Mutating an antibody Fv against a YutD family protein

The target is a YutD family protein from the Terrabacteria group, or possibly one domain of it. Its site spans several strands, neighbouring loops and a helical patch.

Target sequence: MIIVNGKVFELVKEYREAFNEQVFREKYTEALDKYDVIVGDISSNILRLKGFTTKDPTSPNYVKNIPDYINESCNYNCPYFILKRVKNNE

Starting Fv: VH: QVQLVQSGAEVKKPGASVKVSCKASGYTFDSFDISWVRQAPGQGIEWMGWILPELGIANYAQKVQGRVTMTTDRSTSTAYMDLRSLRSDDTAVYYCARENTIYSSSDPSHLGMDVWGQGTTVTVSS VL: DVVMTQSPLSLPVTLGQPASISCRSSQSLQDSNGKNYLNWFQQRPGQSPRRLIYKGSNRSSGVPDRFSGSGSGTDFTLKISRVEAEDVGFYYCMQSFSIPKTFGGGTKVEIK

Every structure and binding outcome here comes from computation, not experiment. Binder residues are marked HC (heavy chain) or LC (light chain), and unmarked residues are the target's. Numbering is sequential along each chain.

Initially, CDR-H2 reaches the strands and the helix around Lys64, while CDR-H3 runs along Leu11 to Glu17. Each variant is built on the best design so far, the incumbent, and compared with it.

Variant 1. HC tyrosine 103 to valine removes a ring lying against Glu14 and Glu17. The predicted effect on binding is negligible, and the incumbent stays. Valine keeps the backbone hydrogen bond to Glu14 and the contact with Glu17, which may suffice here.

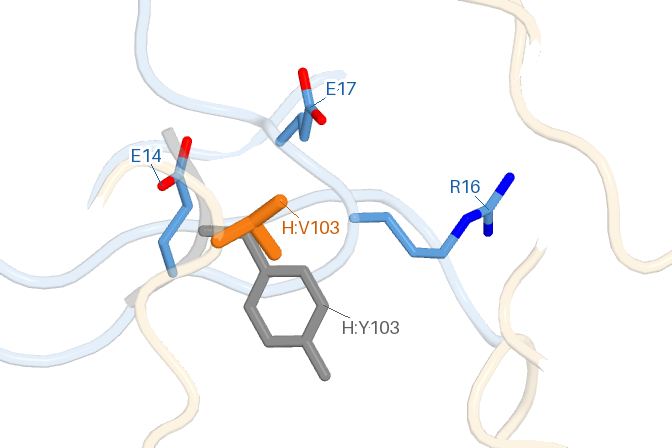
HC tyrosine 103 to valine beside Glu14, Arg16 and Glu17, with the old side chain gray, the new orange and target residues blue. Each close-up shows one of several predicted models, with close polar atoms joined by dashes; only those that persist from model to model count as bonds in the text.

Variant 2. HC alanine 58 to methionine accompanies HC threonine 101 to phenylalanine. The alanine grazes Pro67; the threonine touches Lys13 and hydrogen-bonds to the backbones of Val12 and Glu14. If both mutations are made, predicted binding is far poorer. No reliable complex emerges. Phenylalanine may crowd the strand, but either mutation could be responsible.

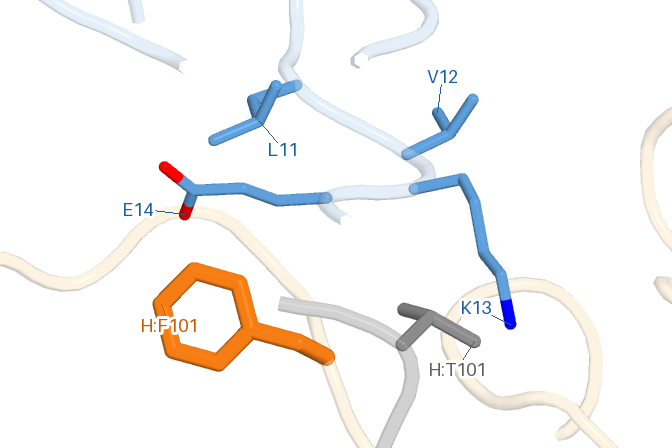
HC threonine 101 to phenylalanine, with Leu11 through Glu14.

Variant 3. HC leucine 55 to methionine comes with HC serine 104 to tyrosine. The leucine rests on Val37 and Lys84, and the serine skims Glu14. The prediction is sharply reduced binding. Methionine retains only Val37, tyrosine finds no lasting partner, and HC Leu52 and HC Glu54 lose packing, suggesting that CDR-H2 sits less snugly.

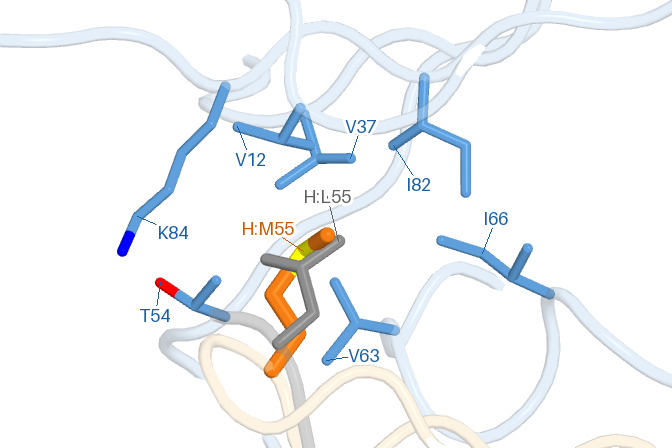
HC leucine 55 to methionine amid Val37, Ile82 and Lys84.

Variant 4. HC glycine 56 to tyrosine alters a residue whose backbone hydrogen-bonds to Lys64. This variant is predicted to bind far worse. It cannot be placed reliably on the target, perhaps because the loop cannot accommodate a bulky ring.

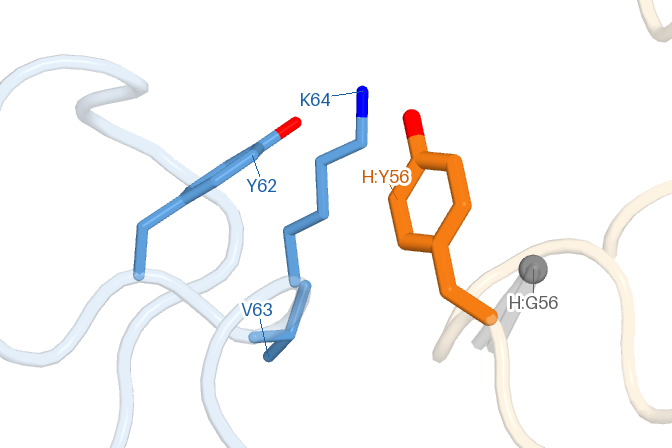
HC glycine 56 to tyrosine near Tyr62, Val63 and Lys64.

Variant 5. HC isoleucine 102 to methionine joins HC tyrosine 103 to glutamine. The isoleucine contacts Leu11 and Val12, the tyrosine Glu14 and Glu17. The computed verdict is neutral, and neither is kept. Methionine holds Leu11 while glutamine only brushes the target, so the lost packing seems dispensable in this design.

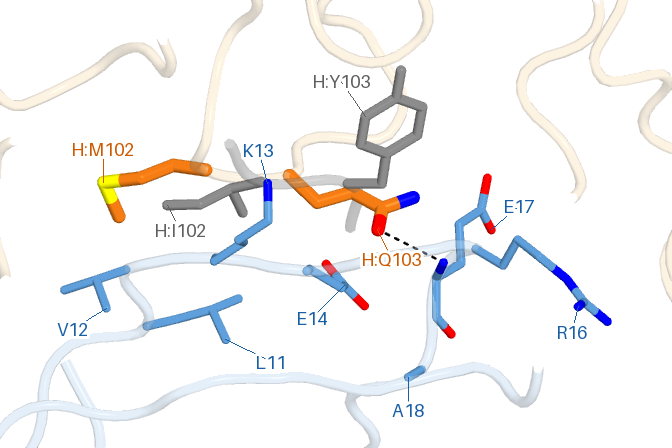
HC isoleucine 102 to methionine and HC tyrosine 103 to glutamine, with Leu11, Val12, Glu14 and Glu17.

Variant 6. HC isoleucine 57 to glutamate replaces a side chain nestled against Val63, Lys64, Ile66 and Pro67. The predicted effect is strongly unfavorable. No dependable pose results, plausibly because burying a charge on this largely nonpolar patch is costly.

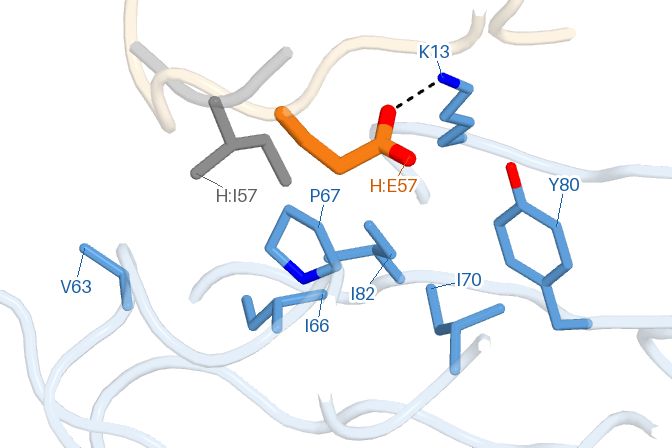
HC isoleucine 57 to glutamate facing Val63, Ile66 and Pro67.

Variant 7. HC glycine 56 to aspartate is paired with HC serine 106 to glutamate. The glycine's backbone bonds to Lys64; the serine has no stable contact. With both made, binding is expected to be better, and this becomes the incumbent. Aspartate keeps the bond and adds packing and a salt bridge to Lys64, while glutamate stays unengaged. HC Tyr103 shifts from Glu17 to Tyr15 and Arg16, HC Ser104 bonds to Glu14, and LC Lys35 releases Glu17. The new bridge may help, but neither mutation is tested alone.

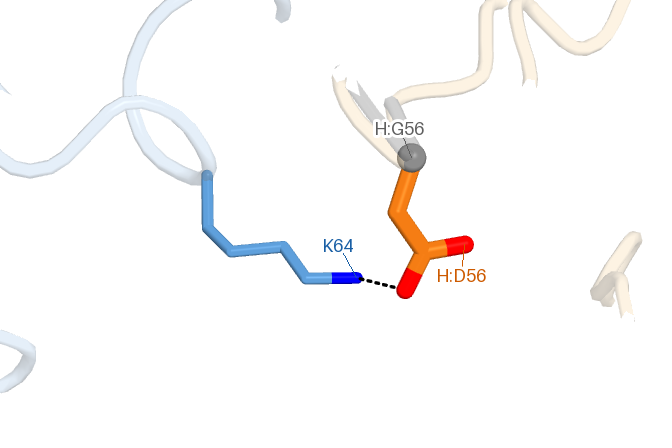
HC glycine 56 to aspartate beside Lys64.

Variant 8. HC aspartate 33 to serine and HC leucine 52 to arginine change two partners of Lys13, one a salt bridge and one a packing contact. The prediction is greatly reduced binding, with no trustworthy placement. Removing an acid and adding a base probably makes the pocket inhospitable to lysine.

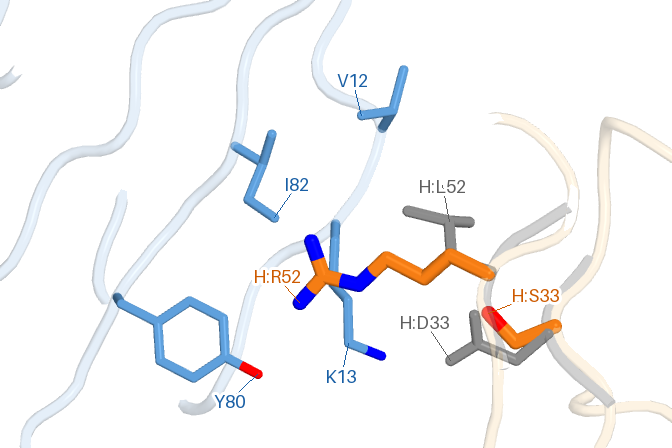
HC aspartate 33 to serine and HC leucine 52 to arginine around Lys13, overlaid on the incumbent's pose.

Variant 9. HC leucine 55 to histidine accompanies HC isoleucine 57 to threonine. The leucine meets Val37 and Lys84, the isoleucine Ile66 and Pro67. The variant is modelled to bind far worse, and its position is uncertain. Both replacements are more polar, which likely suits these greasy surfaces poorly.

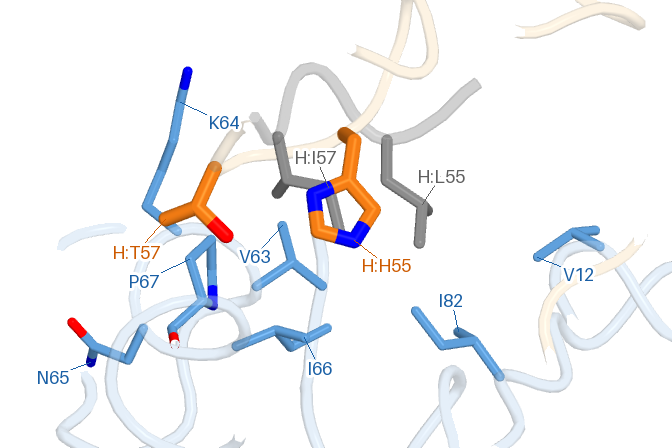
HC leucine 55 to histidine and HC isoleucine 57 to threonine near Val63, Ile66 and Pro67, overlaid on the incumbent's pose.

Variant 10. HC tyrosine 103 to valine returns, with the tyrosine now lying on Glu14, Tyr15 and Arg16 and bonding to Glu14 through its backbone. The computed verdict is unfavorable. Valine only grazes all three. Unlike in variant 1, the Glu14 bonding is lost, suggesting that a short side chain fits the loop's present arrangement less well.

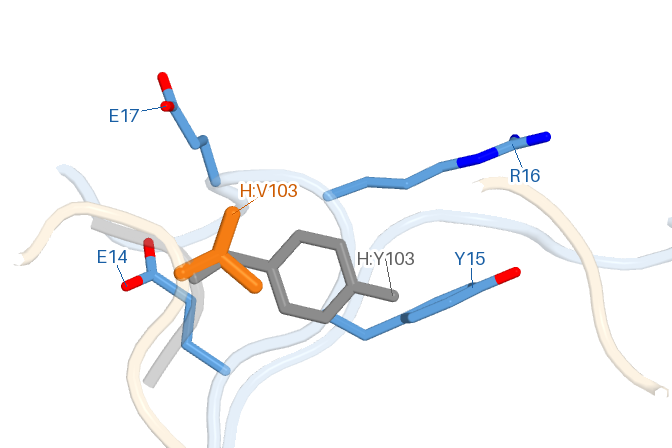
HC tyrosine 103 to valine, with Glu14 through Glu17.

Variant 11. HC aspartate 33 to glutamine and HC tyrosine 103 to glutamate replace the salt-bridge partner of Lys13 and the ring covering Glu14 to Arg16. Essentially no effect is predicted, so the incumbent stays. Glutamine hydrogen-bonds to Lys13, while glutamate touches Tyr15 and bonds to the Arg16 backbone. These substitute contacts may offset the losses.

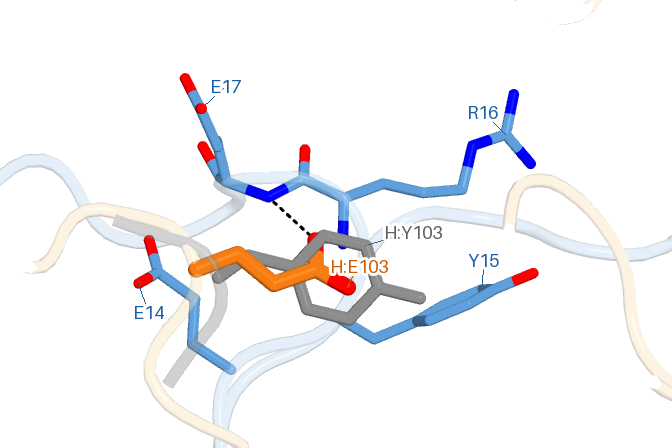
HC tyrosine 103 to glutamate, with Glu14 through Glu17.

Variant 12. HC isoleucine 57 to tyrosine comes with HC tyrosine 103 to tryptophan. The old residues cover Ile66 and Pro67, and Glu14 to Arg16, respectively. If both are made, binding is expected to be much poorer. No credible complex forms; either larger ring might overfill its site.

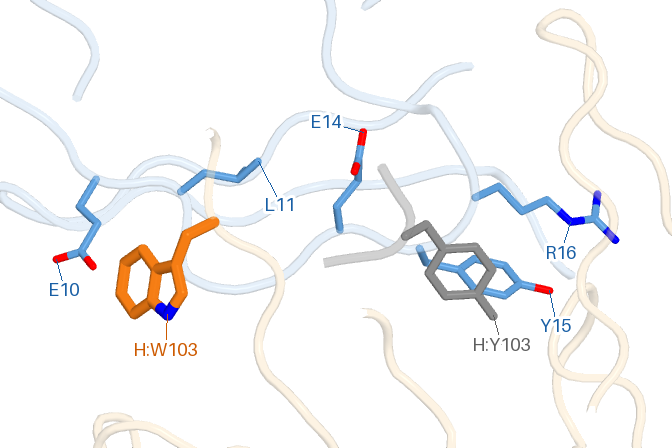
HC tyrosine 103 to tryptophan near Glu14, Tyr15 and Arg16, overlaid on the incumbent's pose.

Variant 13. HC aspartate 56 to serine and HC tyrosine 103 to phenylalanine alter the bridge to Lys64 and the ring over Glu14 to Arg16. The prediction is little change, and neither is kept. Serine retains the backbone bond to Lys64, and phenylalanine preserves the packing and adds Glu17. The salt bridge and tyrosine hydroxyl appear dispensable in this combination.

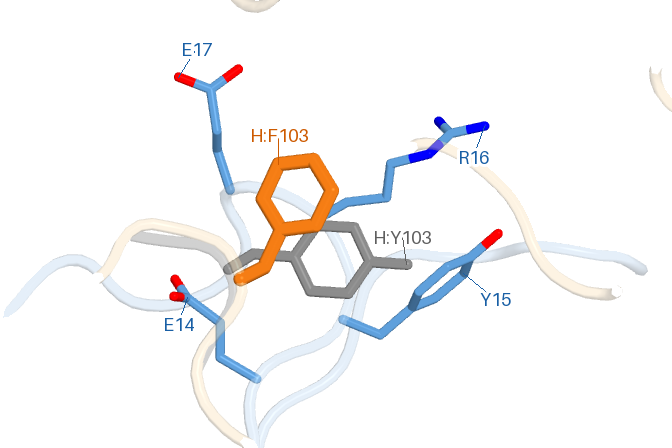
HC tyrosine 103 to phenylalanine, with Glu14 through Glu17.

Variant 14. HC isoleucine 57 to aspartate changes the residue resting on Ile66 and Pro67. This variant is predicted to bind far worse and has no reliable pose. As with glutamate, an acid seems mismatched to the nonpolar helical patch.

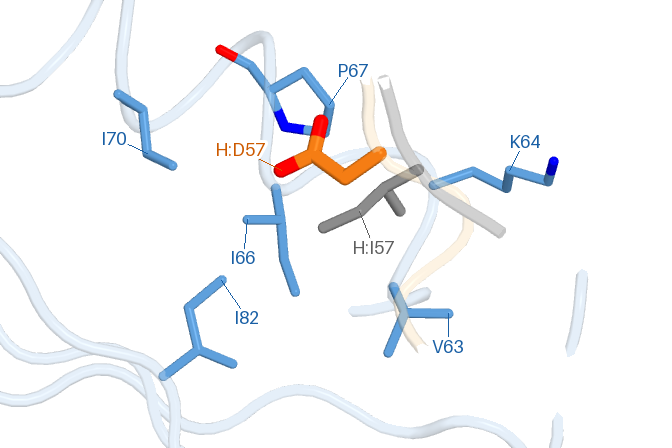
HC isoleucine 57 to aspartate near Ile66, Pro67 and Ile70, overlaid on the incumbent's pose.

Variant 15. HC threonine 101 to proline replaces a residue that touches Lys13 and bonds to the Val12 and Glu14 backbones. The computed verdict is favorable, giving a new incumbent. Proline keeps the Lys13 and Glu14 interactions but loses the Val12 bond. The contacts do not explain the gain; proline may stiffen the loop in a useful shape.

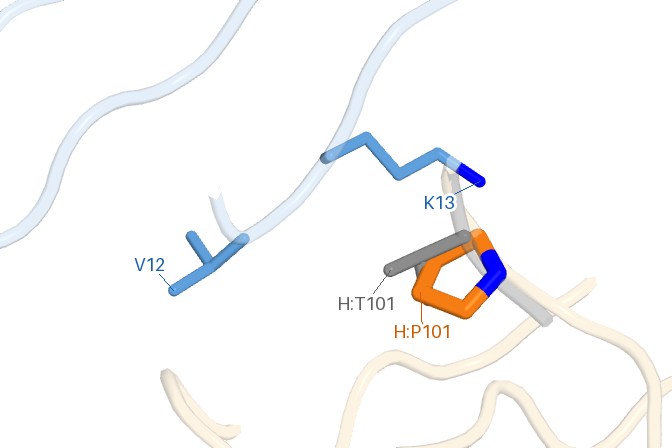
HC threonine 101 to proline beside Val12 and Lys13.

Variant 16. HC glutamate 54 to isoleucine joins HC tyrosine 103 to phenylalanine. The glutamate lies against Val12 and Lys84, forming a salt bridge with the latter; the tyrosine covers Glu14 to Arg16. The predicted effect is unfavorable. Isoleucine keeps the packing without the bridge, and phenylalanine loses Arg16 and the Glu14 backbone bond. Since variant 13 tolerates phenylalanine, the missing charge is the likelier cause, though unproven.

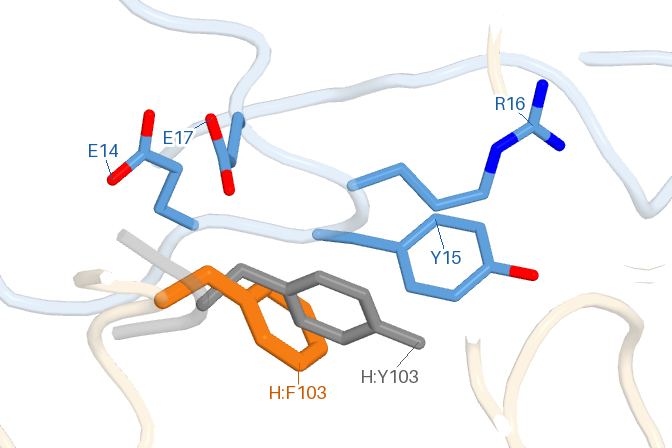
HC tyrosine 103 to phenylalanine beside Glu14, Tyr15 and Arg16.

Variant 17. HC serine 109 to glutamate accompanies LC isoleucine 99 to tyrosine. The serine has no persistent contact; the isoleucine touches Tyr15 and bonds through its backbone to Tyr15 and Asn77. With both made, binding is expected to be better, and both are kept. Tyrosine holds Tyr15, drops Asn77 and hydrogen-bonds to Lys13, while glutamate finds no partner. The added bond is a plausible reason, but the two effects are not separated.

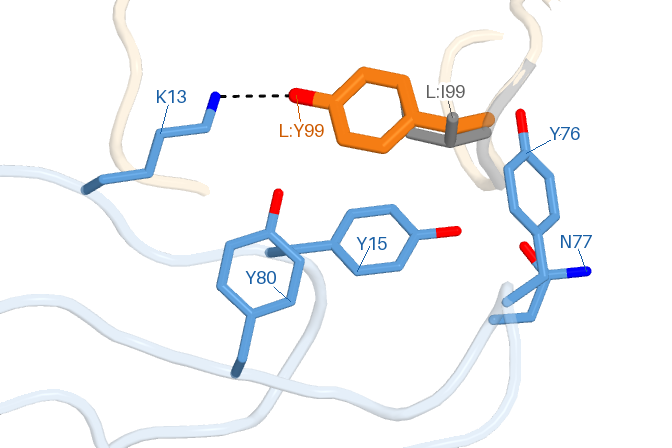
LC isoleucine 99 to tyrosine among Lys13, Tyr15 and Asn77.

Variant 17 is the best design overall and is predicted to bind far better than the start. It carries HC Asp56, HC Pro101, HC Glu106, HC Glu109 and LC Tyr99.

Final Fv: VH: QVQLVQSGAEVKKPGASVKVSCKASGYTFDSFDISWVRQAPGQGIEWMGWILPELDIANYAQKVQGRVTMTTDRSTSTAYMDLRSLRSDDTAVYYCARENPIYSSEDPEHLGMDVWGQGTTVTVSS VL: DVVMTQSPLSLPVTLGQPASISCRSSQSLQDSNGKNYLNWFQQRPGQSPRRLIYKGSNRSSGVPDRFSGSGSGTDFTLKISRVEAEDVGFYYCMQSFSYPKTFGGGTKVEIK

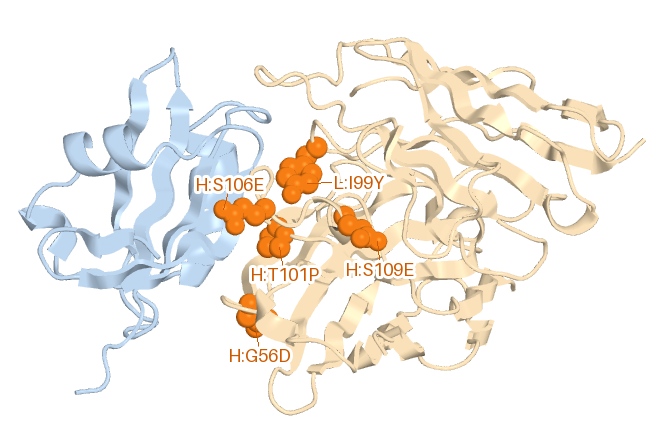
The final complex, with the target pale blue, the binder pale orange and mutated side chains as orange spheres.

The predictions favor a binder that surrounds Lys13 with an acid or other hydrogen-bond acceptor at HC 33, nonpolar packing from HC Trp50, HC Leu52 and HC Pro101, and probably tyrosine at LC 99. They favor leucine at HC 55 against Val37, isoleucine at HC 57 against Ile66 and Pro67, and apparently an acid at HC 54 facing Lys84. HC 56 suits a small residue whose backbone reaches Lys64. HC 103 is more permissive, though a side chain long enough to lie on Tyr15 seems preferable.

They argue against acids at HC 57 and a bulky ring at HC 56. Less certainly, because these mutations come in pairs, they also discourage positive charge near Lys13, polar replacements at HC 55 and HC 57, and aromatic rings at HC 57 or HC 101.